Researcher: The target is a helix-turn-helix domain-containing protein from Asticcacaulis, possibly just one domain of it: MDVERLIGWNFRRLRMLQNLSQEEMALRLGSVDQAYISQLESGGRNPTGRTIYRLARVLGVNPGELFSLDGAPNDIVGDPDVVETSVSVHGKRKR

The starting binder is a nanobody: EVQLVESGGGVVQPGRSLRLSCAASGFSIRQSLLHWVRQAPGKGLEWIGNILSDINIVYNPSLKSLVTISRDDSTNTLYLQMNSLRAEDTAIYYCARAVFDATRGTVHLYYWGKGTLVTVSS

The predicted pose of the binder on its target:
Amino acid sequence: MDVERLIGWNFRRLRMLQNLSQEEMALRLGSVDQAYISQLESGGRNPTGRTIYRLARVLGVNPGELFSLDGAPNDIVGDPDVVETSVSVHGKRKR
Amino acid sequence: EVQLVESGGGVVQPGRSLRLSCAASGFSIRQSLLHWVRQAPGKGLEWIGNILSDINIVYNPSLKSLVTISRDDSTNTLYLQMNSLRAEDTAIYYCARAVFDATRGTVHLYYWGKGTLVTVSS
């Protein structure tokens, strides 16, 4: 699962459903421009939990909706049987 | 399979209230933009409003004081509460689901119920 792309995909989905521009979203957030929103939607940002809350507020949704898997592309969600193994466990795995 | 089924229509006297339901299946209403739309006899479609979340409900300004849109995520059901009904509120009432096509970057009102008839008559 690519979490940054999942957040970006849901943000774009929820924005587009409401017929809102990236510029309008940047205005609602303040302190950012349309390029920030474009990078967010493509998965190029790793927002903090506080930023995720703010993103949800400007969309008018609960923060959990930014992690929704419903309808998300397979290249973002991945195979549900595949477990990410990026966590290092000292003395127990090959790097 | 995606389905939307409206219910709760019927004949009501002017001044009464009525709550319409839209039972959804095949998708979660929690994650969808859902609309209420009506069509009076011999008229075009009139948008009533939509709901994306409990904190994101948008109404047609002309109908705002007369209607309330809500949903129950646990029963996957959308509601339209109508108050102080008048003869001009006689219409077929529809619910509709907007769908985002990520590939094309477009939104469509792709799924419609078959509607429920409300007749306001003395």

Where do they meet?

Modeller: On target helices and neighbouring loops. The binder's Leu33, Phe100 and Val107 gather around target Leu17, its CDR2 loop covers target Gln18 and Gly60, and CDR1 reaches target Glu65 and Ser68. Numbering is sequential along each chain. All structures and binding effects here come from computation, not measurement.

Researcher: What happens with Arg30 to His and Asn56 to Thr?

Modeller: Arg30 forms a salt bridge with target Glu65, while Asn56 hydrogen-bonds to target Gln18 and the Leu59 backbone. The variant ranks lower than the start. Its placement is uncertain, though the shorter side chains may fall short of those partners.

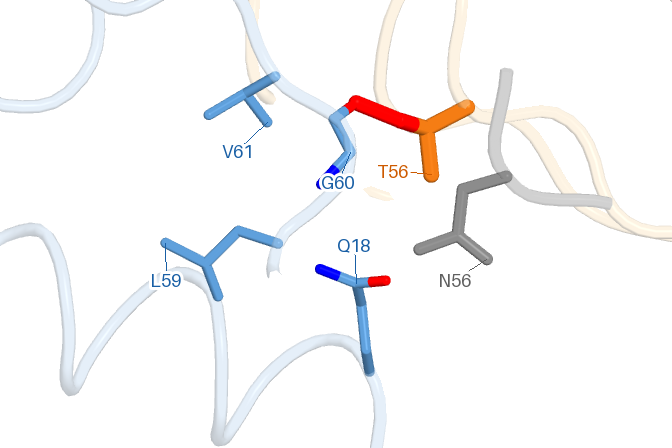
Asn56 to Thr, with the old side chain gray, the new one orange, and target Gln18, Leu59 and Gly60 blue. Here and below, any dashes link polar atoms that lie close in one sampled model; some don't hold up in repeat predictions, and the text doesn't count them.

Researcher: And Ala102 to Tyr with Val107 to Leu?

Modeller: Ala102 grazes target Trp9 and Arg12, and Val107 rests against target Met16 and Leu17. Predicted binding is much weaker. No reliable arrangement emerges; either larger residue might crowd CDR3.

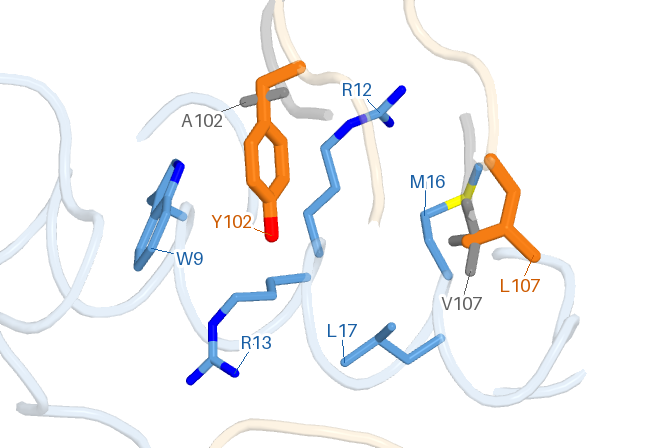
Ala102 to Tyr and Val107 to Leu, near target Trp9, Arg12, Met16 and Leu17.

Researcher: What about Leu33 to Trp?

Modeller: Leu33 lies against target Leu17. This change is expected to reduce affinity sharply. The binder cannot be placed confidently, perhaps because the indole ring is too bulky.

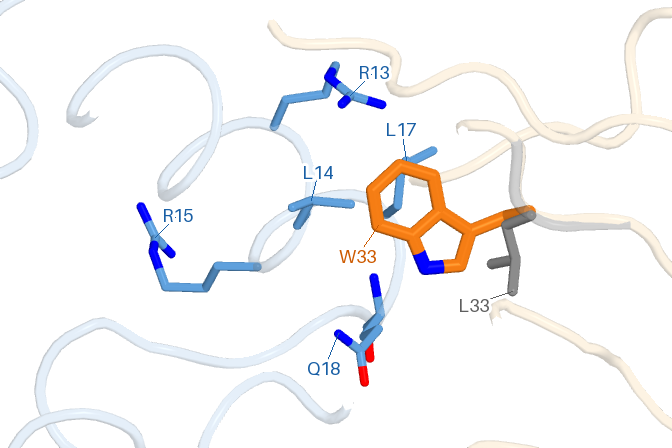
Leu33 to Trp, overlaid on the earlier pose beside target Leu17 and Gln18.

Researcher: Gln31 to Tyr with Val107 to His?

Modeller: Gln31 hydrogen-bonds to target Ser68 and, through its backbone, target Arg13. Val107 meets target Met16 and Leu17. Predicted affinity is far lower. The geometry is unresolved, but polar histidine may suit that greasy patch poorly, or tyrosine may be too large.

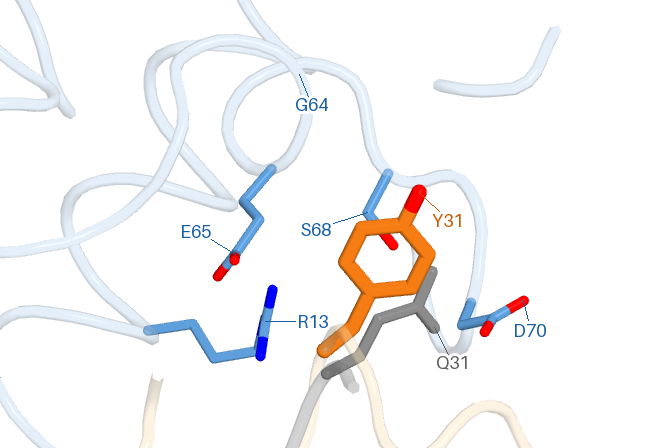
Gln31 to Tyr, with target Arg13, Ser68 and Asp70.

Researcher: How do Leu52 to Phe, Ala98 to Leu and Gly105 to Ala fare?

Modeller: Leu52 nestles among target Leu14, Gln18 and Val61. Ala98 skims target Leu17, and Gly105 skims target Arg12 and Met16. The variant ranks far lower and lacks a dependable pose. Every change adds bulk, so crowding is plausible.

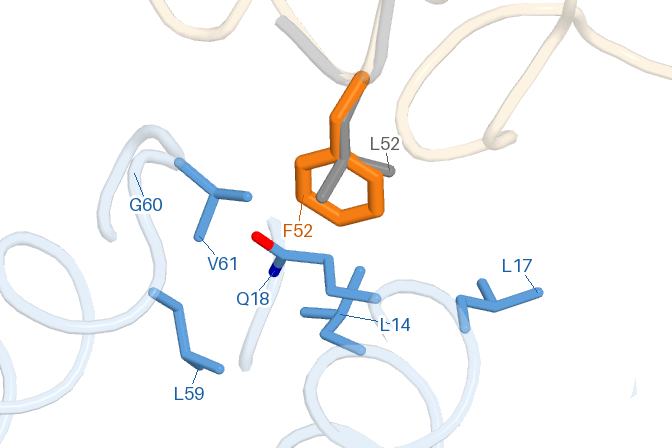
Leu52 to Phe, overlaid on the earlier pose near target Leu14, Gln18 and Val61.

Researcher: And Leu33 to Ile?

Modeller: Leu33's partner is target Leu17. Predicted binding is about the same, so the start remains the current lead. Ile33 also touches target Gln18, and the binder shifts. New contacts from its His35, Trp47 and Asn50 may offset losing Arg30's salt bridge and Gln31's hydrogen bonds.

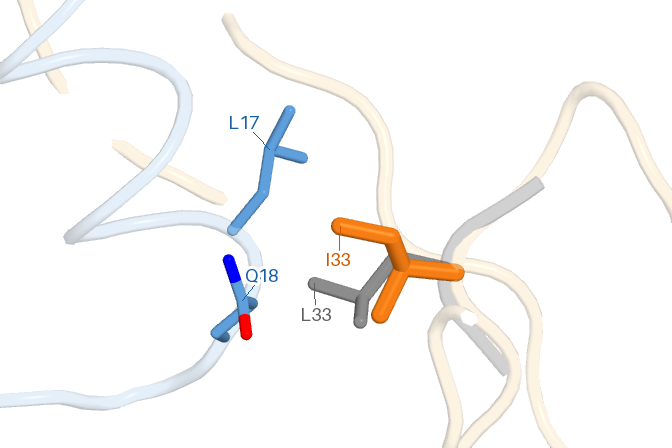
Leu33 to Ile by target Leu17 and Gln18, with the old binder overlaid on the new pose.

Researcher: What about Gln31 to Arg, Leu33 to Ile and Asn56 to Tyr together?

Modeller: The old residues' target partners include Ser68, Leu17 and Gln18, respectively. The ranking hardly moves, and the changes are not kept. The binder shifts again, with the same gains elsewhere, and Tyr56 hydrogen-bonds to the target's Arg57 backbone. In apparent exchange, Arg31 has no stable partner, the salt bridge goes, and Leu52 leaves target Leu14 and Val61.

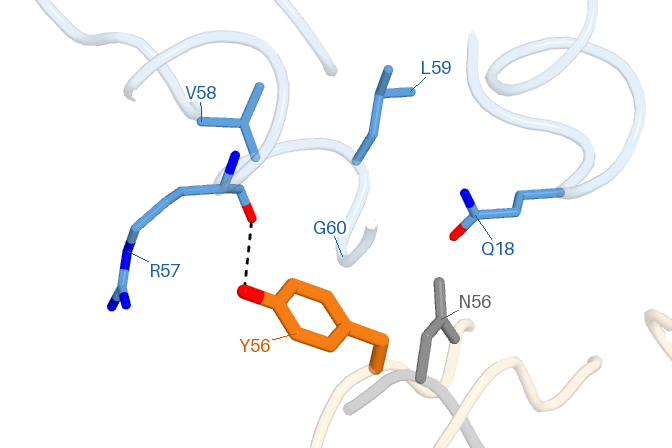
Asn56 to Tyr, with target Gln18, Arg57, Leu59 and Gly60.

Researcher: Gln31 to Ser?

Modeller: Gln31 engages target Arg13, Ser68 and Asp70. Predicted binding is stronger, making this the current lead. Ser31 retains only the backbone hydrogen bond to target Arg13, while Arg30 now also presses against target Glu65. A smaller side chain may let the loop settle better.

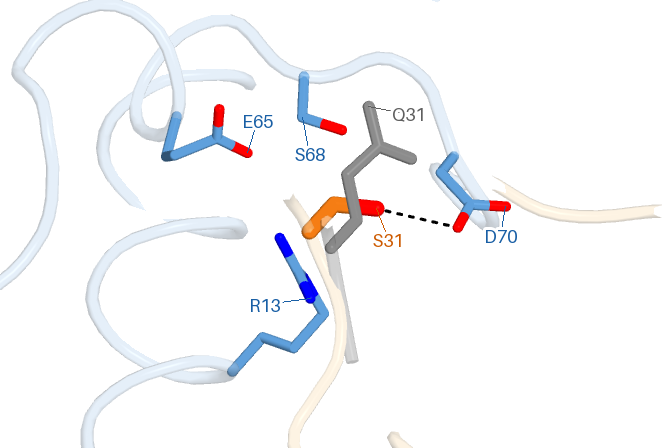
Gln31 to Ser, with target Arg13, Glu65, Ser68 and Asp70.

Researcher: What does Val107 to Met do?

Modeller: In the current lead, Val107 sits against target Leu17. Predicted affinity is lower. Methionine only brushes that leucine, suggesting compact valine fits better.

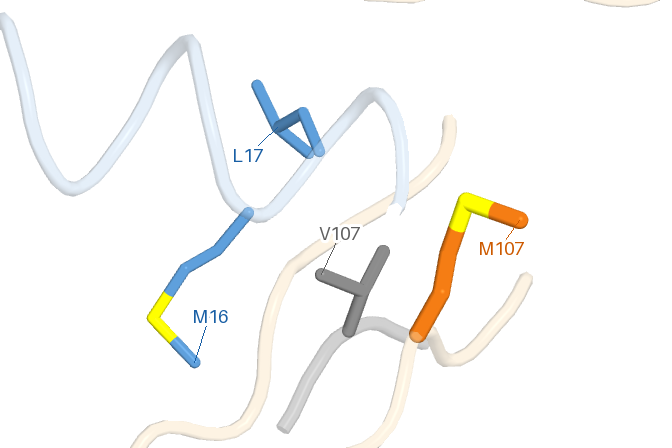
Val107 to Met, beside target Met16 and Leu17.

Researcher: And Phe100 to Leu?

Modeller: Phe100 spans target Arg12, Arg13, Met16 and Leu17. Predicted affinity is essentially unchanged, and phenylalanine stays. Leucine still reaches target Arg13 and Met16, which may supply most of the useful packing.

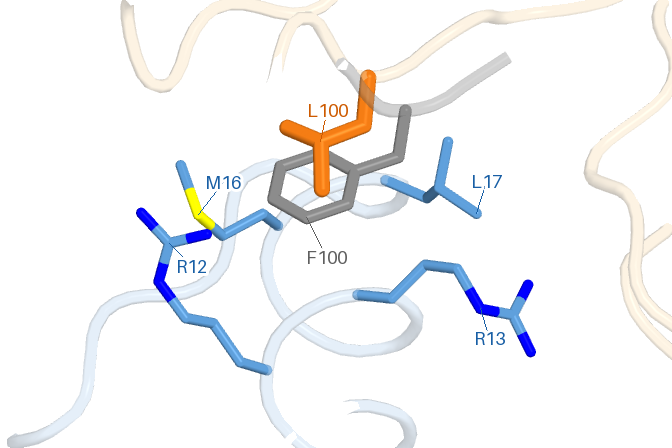
Phe100 to Leu, with target Arg12, Arg13, Met16 and Leu17.

Researcher: Arg30 to Trp with Leu52 to Tyr?

Modeller: Arg30 pairs with target Glu65, and Leu52 contacts target Leu14, Gln18 and Val61. Predicted binding is far weaker. Without a trustworthy pose, the lost charge and an oversized ring at 52 are only possible explanations.

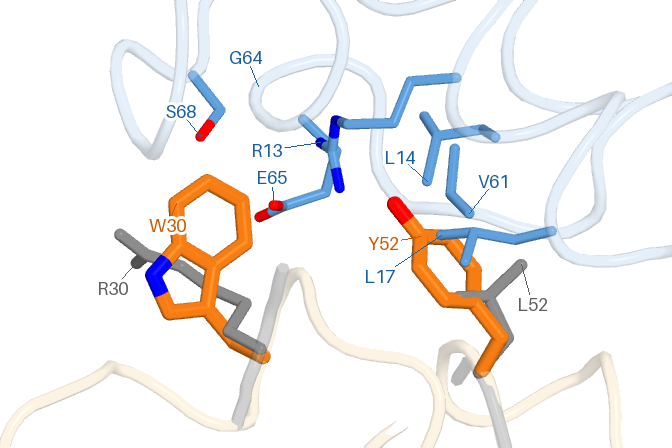
Arg30 to Trp and Leu52 to Tyr, overlaid on the earlier pose near target Leu14, Val61 and Glu65.

Researcher: How about Leu34 to Met, Val58 to Lys and Gly105 to Asn?

Modeller: The binder's Leu34 and Val58 make no consistent contact, while Gly105 lightly touches target Arg12 and Met16. This variant ranks higher and becomes the current lead. Asn105 hydrogen-bonds to target Arg12, Lys58 grazes target Gln18, and Met34 stays off the interface. An amide suits arginine's hydrogen-bond donors and may help, but its effect is not isolated.

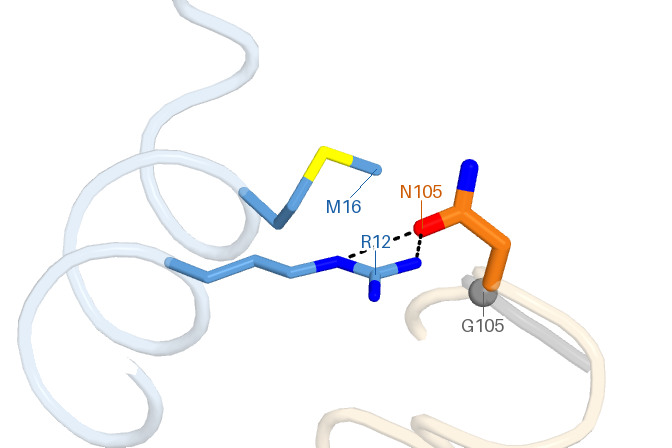
Gly105 to Asn, beside target Arg12 and Met16.

Researcher: Phe100 to Tyr with Tyr110 to Ala?

Modeller: Phe100 covers target Arg12, Arg13, Met16 and Leu17; Tyr110 has no lasting target partner. The pair is expected to enhance affinity, and both carry forward. Tyr100 preserves the packing and adds a hydrogen bond to target Arg12. That is a likely reason, although Ala110 could contribute indirectly.

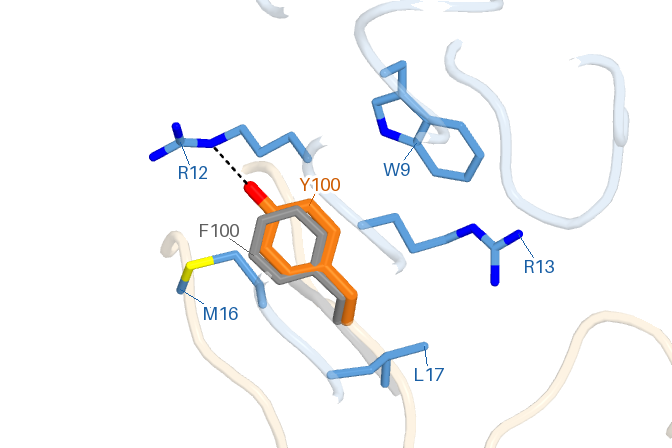
Phe100 to Tyr, with target Arg12, Arg13, Met16 and Leu17.

Researcher: What about Phe27 to Asn, Ser32 to Gly and Leu33 to Tyr?

Modeller: Of these, only Leu33 steadily touches the target, at Leu17. Predicted affinity is much lower. Tyr33 meets target Leu17 and Gln18, but Ser31 loses the hydrogen bonds to target Glu65 and Ser68 that it makes in the current lead. Any of the changes might distort CDR1.

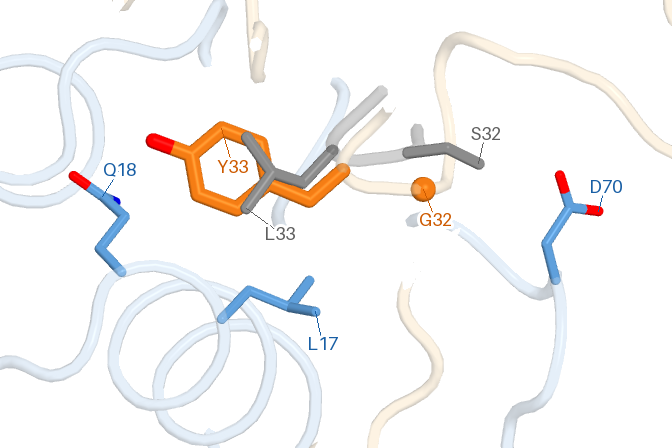
Leu33 to Tyr and Ser32 to Gly, with target Leu17, Gln18 and Asp70.

Researcher: And Leu33 to Ile on the current lead?

Modeller: Leu33 still rests on target Leu17. The variant ranks far lower. Isoleucine touches the same residue, so the contacts do not explain it. Since this change is neutral in the starting binder, its effect seems to depend on the surrounding sequence.

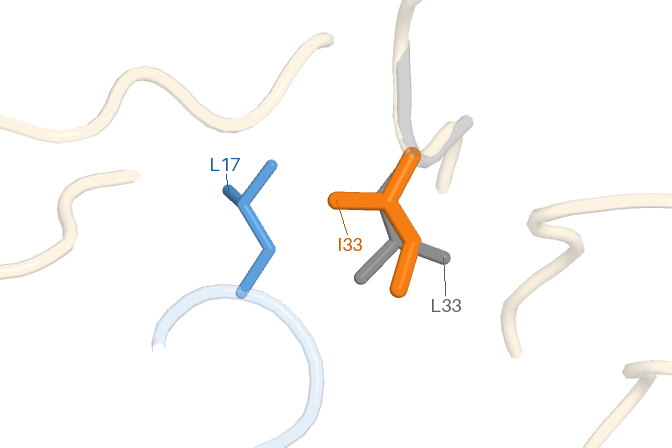
Leu33 to Ile, beside target Leu17.

Researcher: Val99 to Ile?

Modeller: Val99 makes glancing contact with target Leu17. Predicted binding stays about level, and valine is retained. Isoleucine's contact is equally marginal, probably too slight to matter.

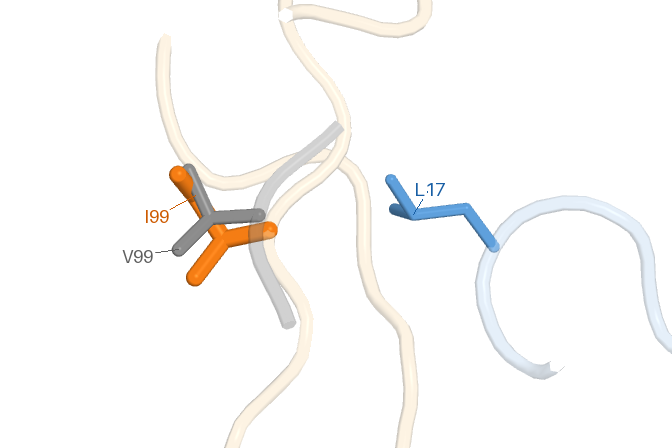
Val99 to Ile, beside target Leu17.

Researcher: Which design ranks highest overall?

Modeller: The one combining Gln31 to Ser, Leu34 to Met, Val58 to Lys, Phe100 to Tyr, Gly105 to Asn and Tyr110 to Ala. Its interface is confidently modelled, and its predicted binding is far stronger than the start's: EVQLVESGGGVVQPGRSLRLSCAASGFSIRSSLMHWVRQAPGKGLEWIGNILSDINIKYNPSLKSLVTISRDDSTNTLYLQMNSLRAEDTAIYYCARAVYDATRNTVHLAYWGKGTLVTVSS

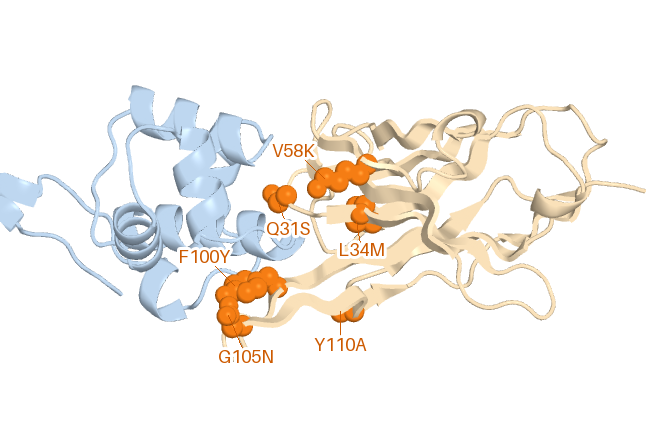
The whole final complex, with the target pale blue, the binder pale orange and side chains that differ from the start as orange spheres.

Researcher: What does this target want from a binder?

Modeller: The predictions favor modest hydrophobic side chains: Leu33 and Val107 around target Leu17, and Leu52 against target Leu14 and Val61. Binder position 100 needs to pack against target Arg13 and Met16. Leucine manages that, but the best design uses tyrosine, which joins Asn105 in hydrogen-bonding to target Arg12. Neither Tyr100 nor Asn105 is assessed alone.

Around that core, they favor polar residues: small Ser31 near target Arg13, Glu65 and Ser68, Arg30 beside target Glu65, and Ser53 and Asn56 bonding to the target backbone at Gly60 and Leu59.

They disfavor aromatic rings at binder position 33 and larger residues at 107. Rings at 30 or 52 also look unfavorable, though that evidence comes from combined changes. Even isoleucine at 33 is best avoided in the final design.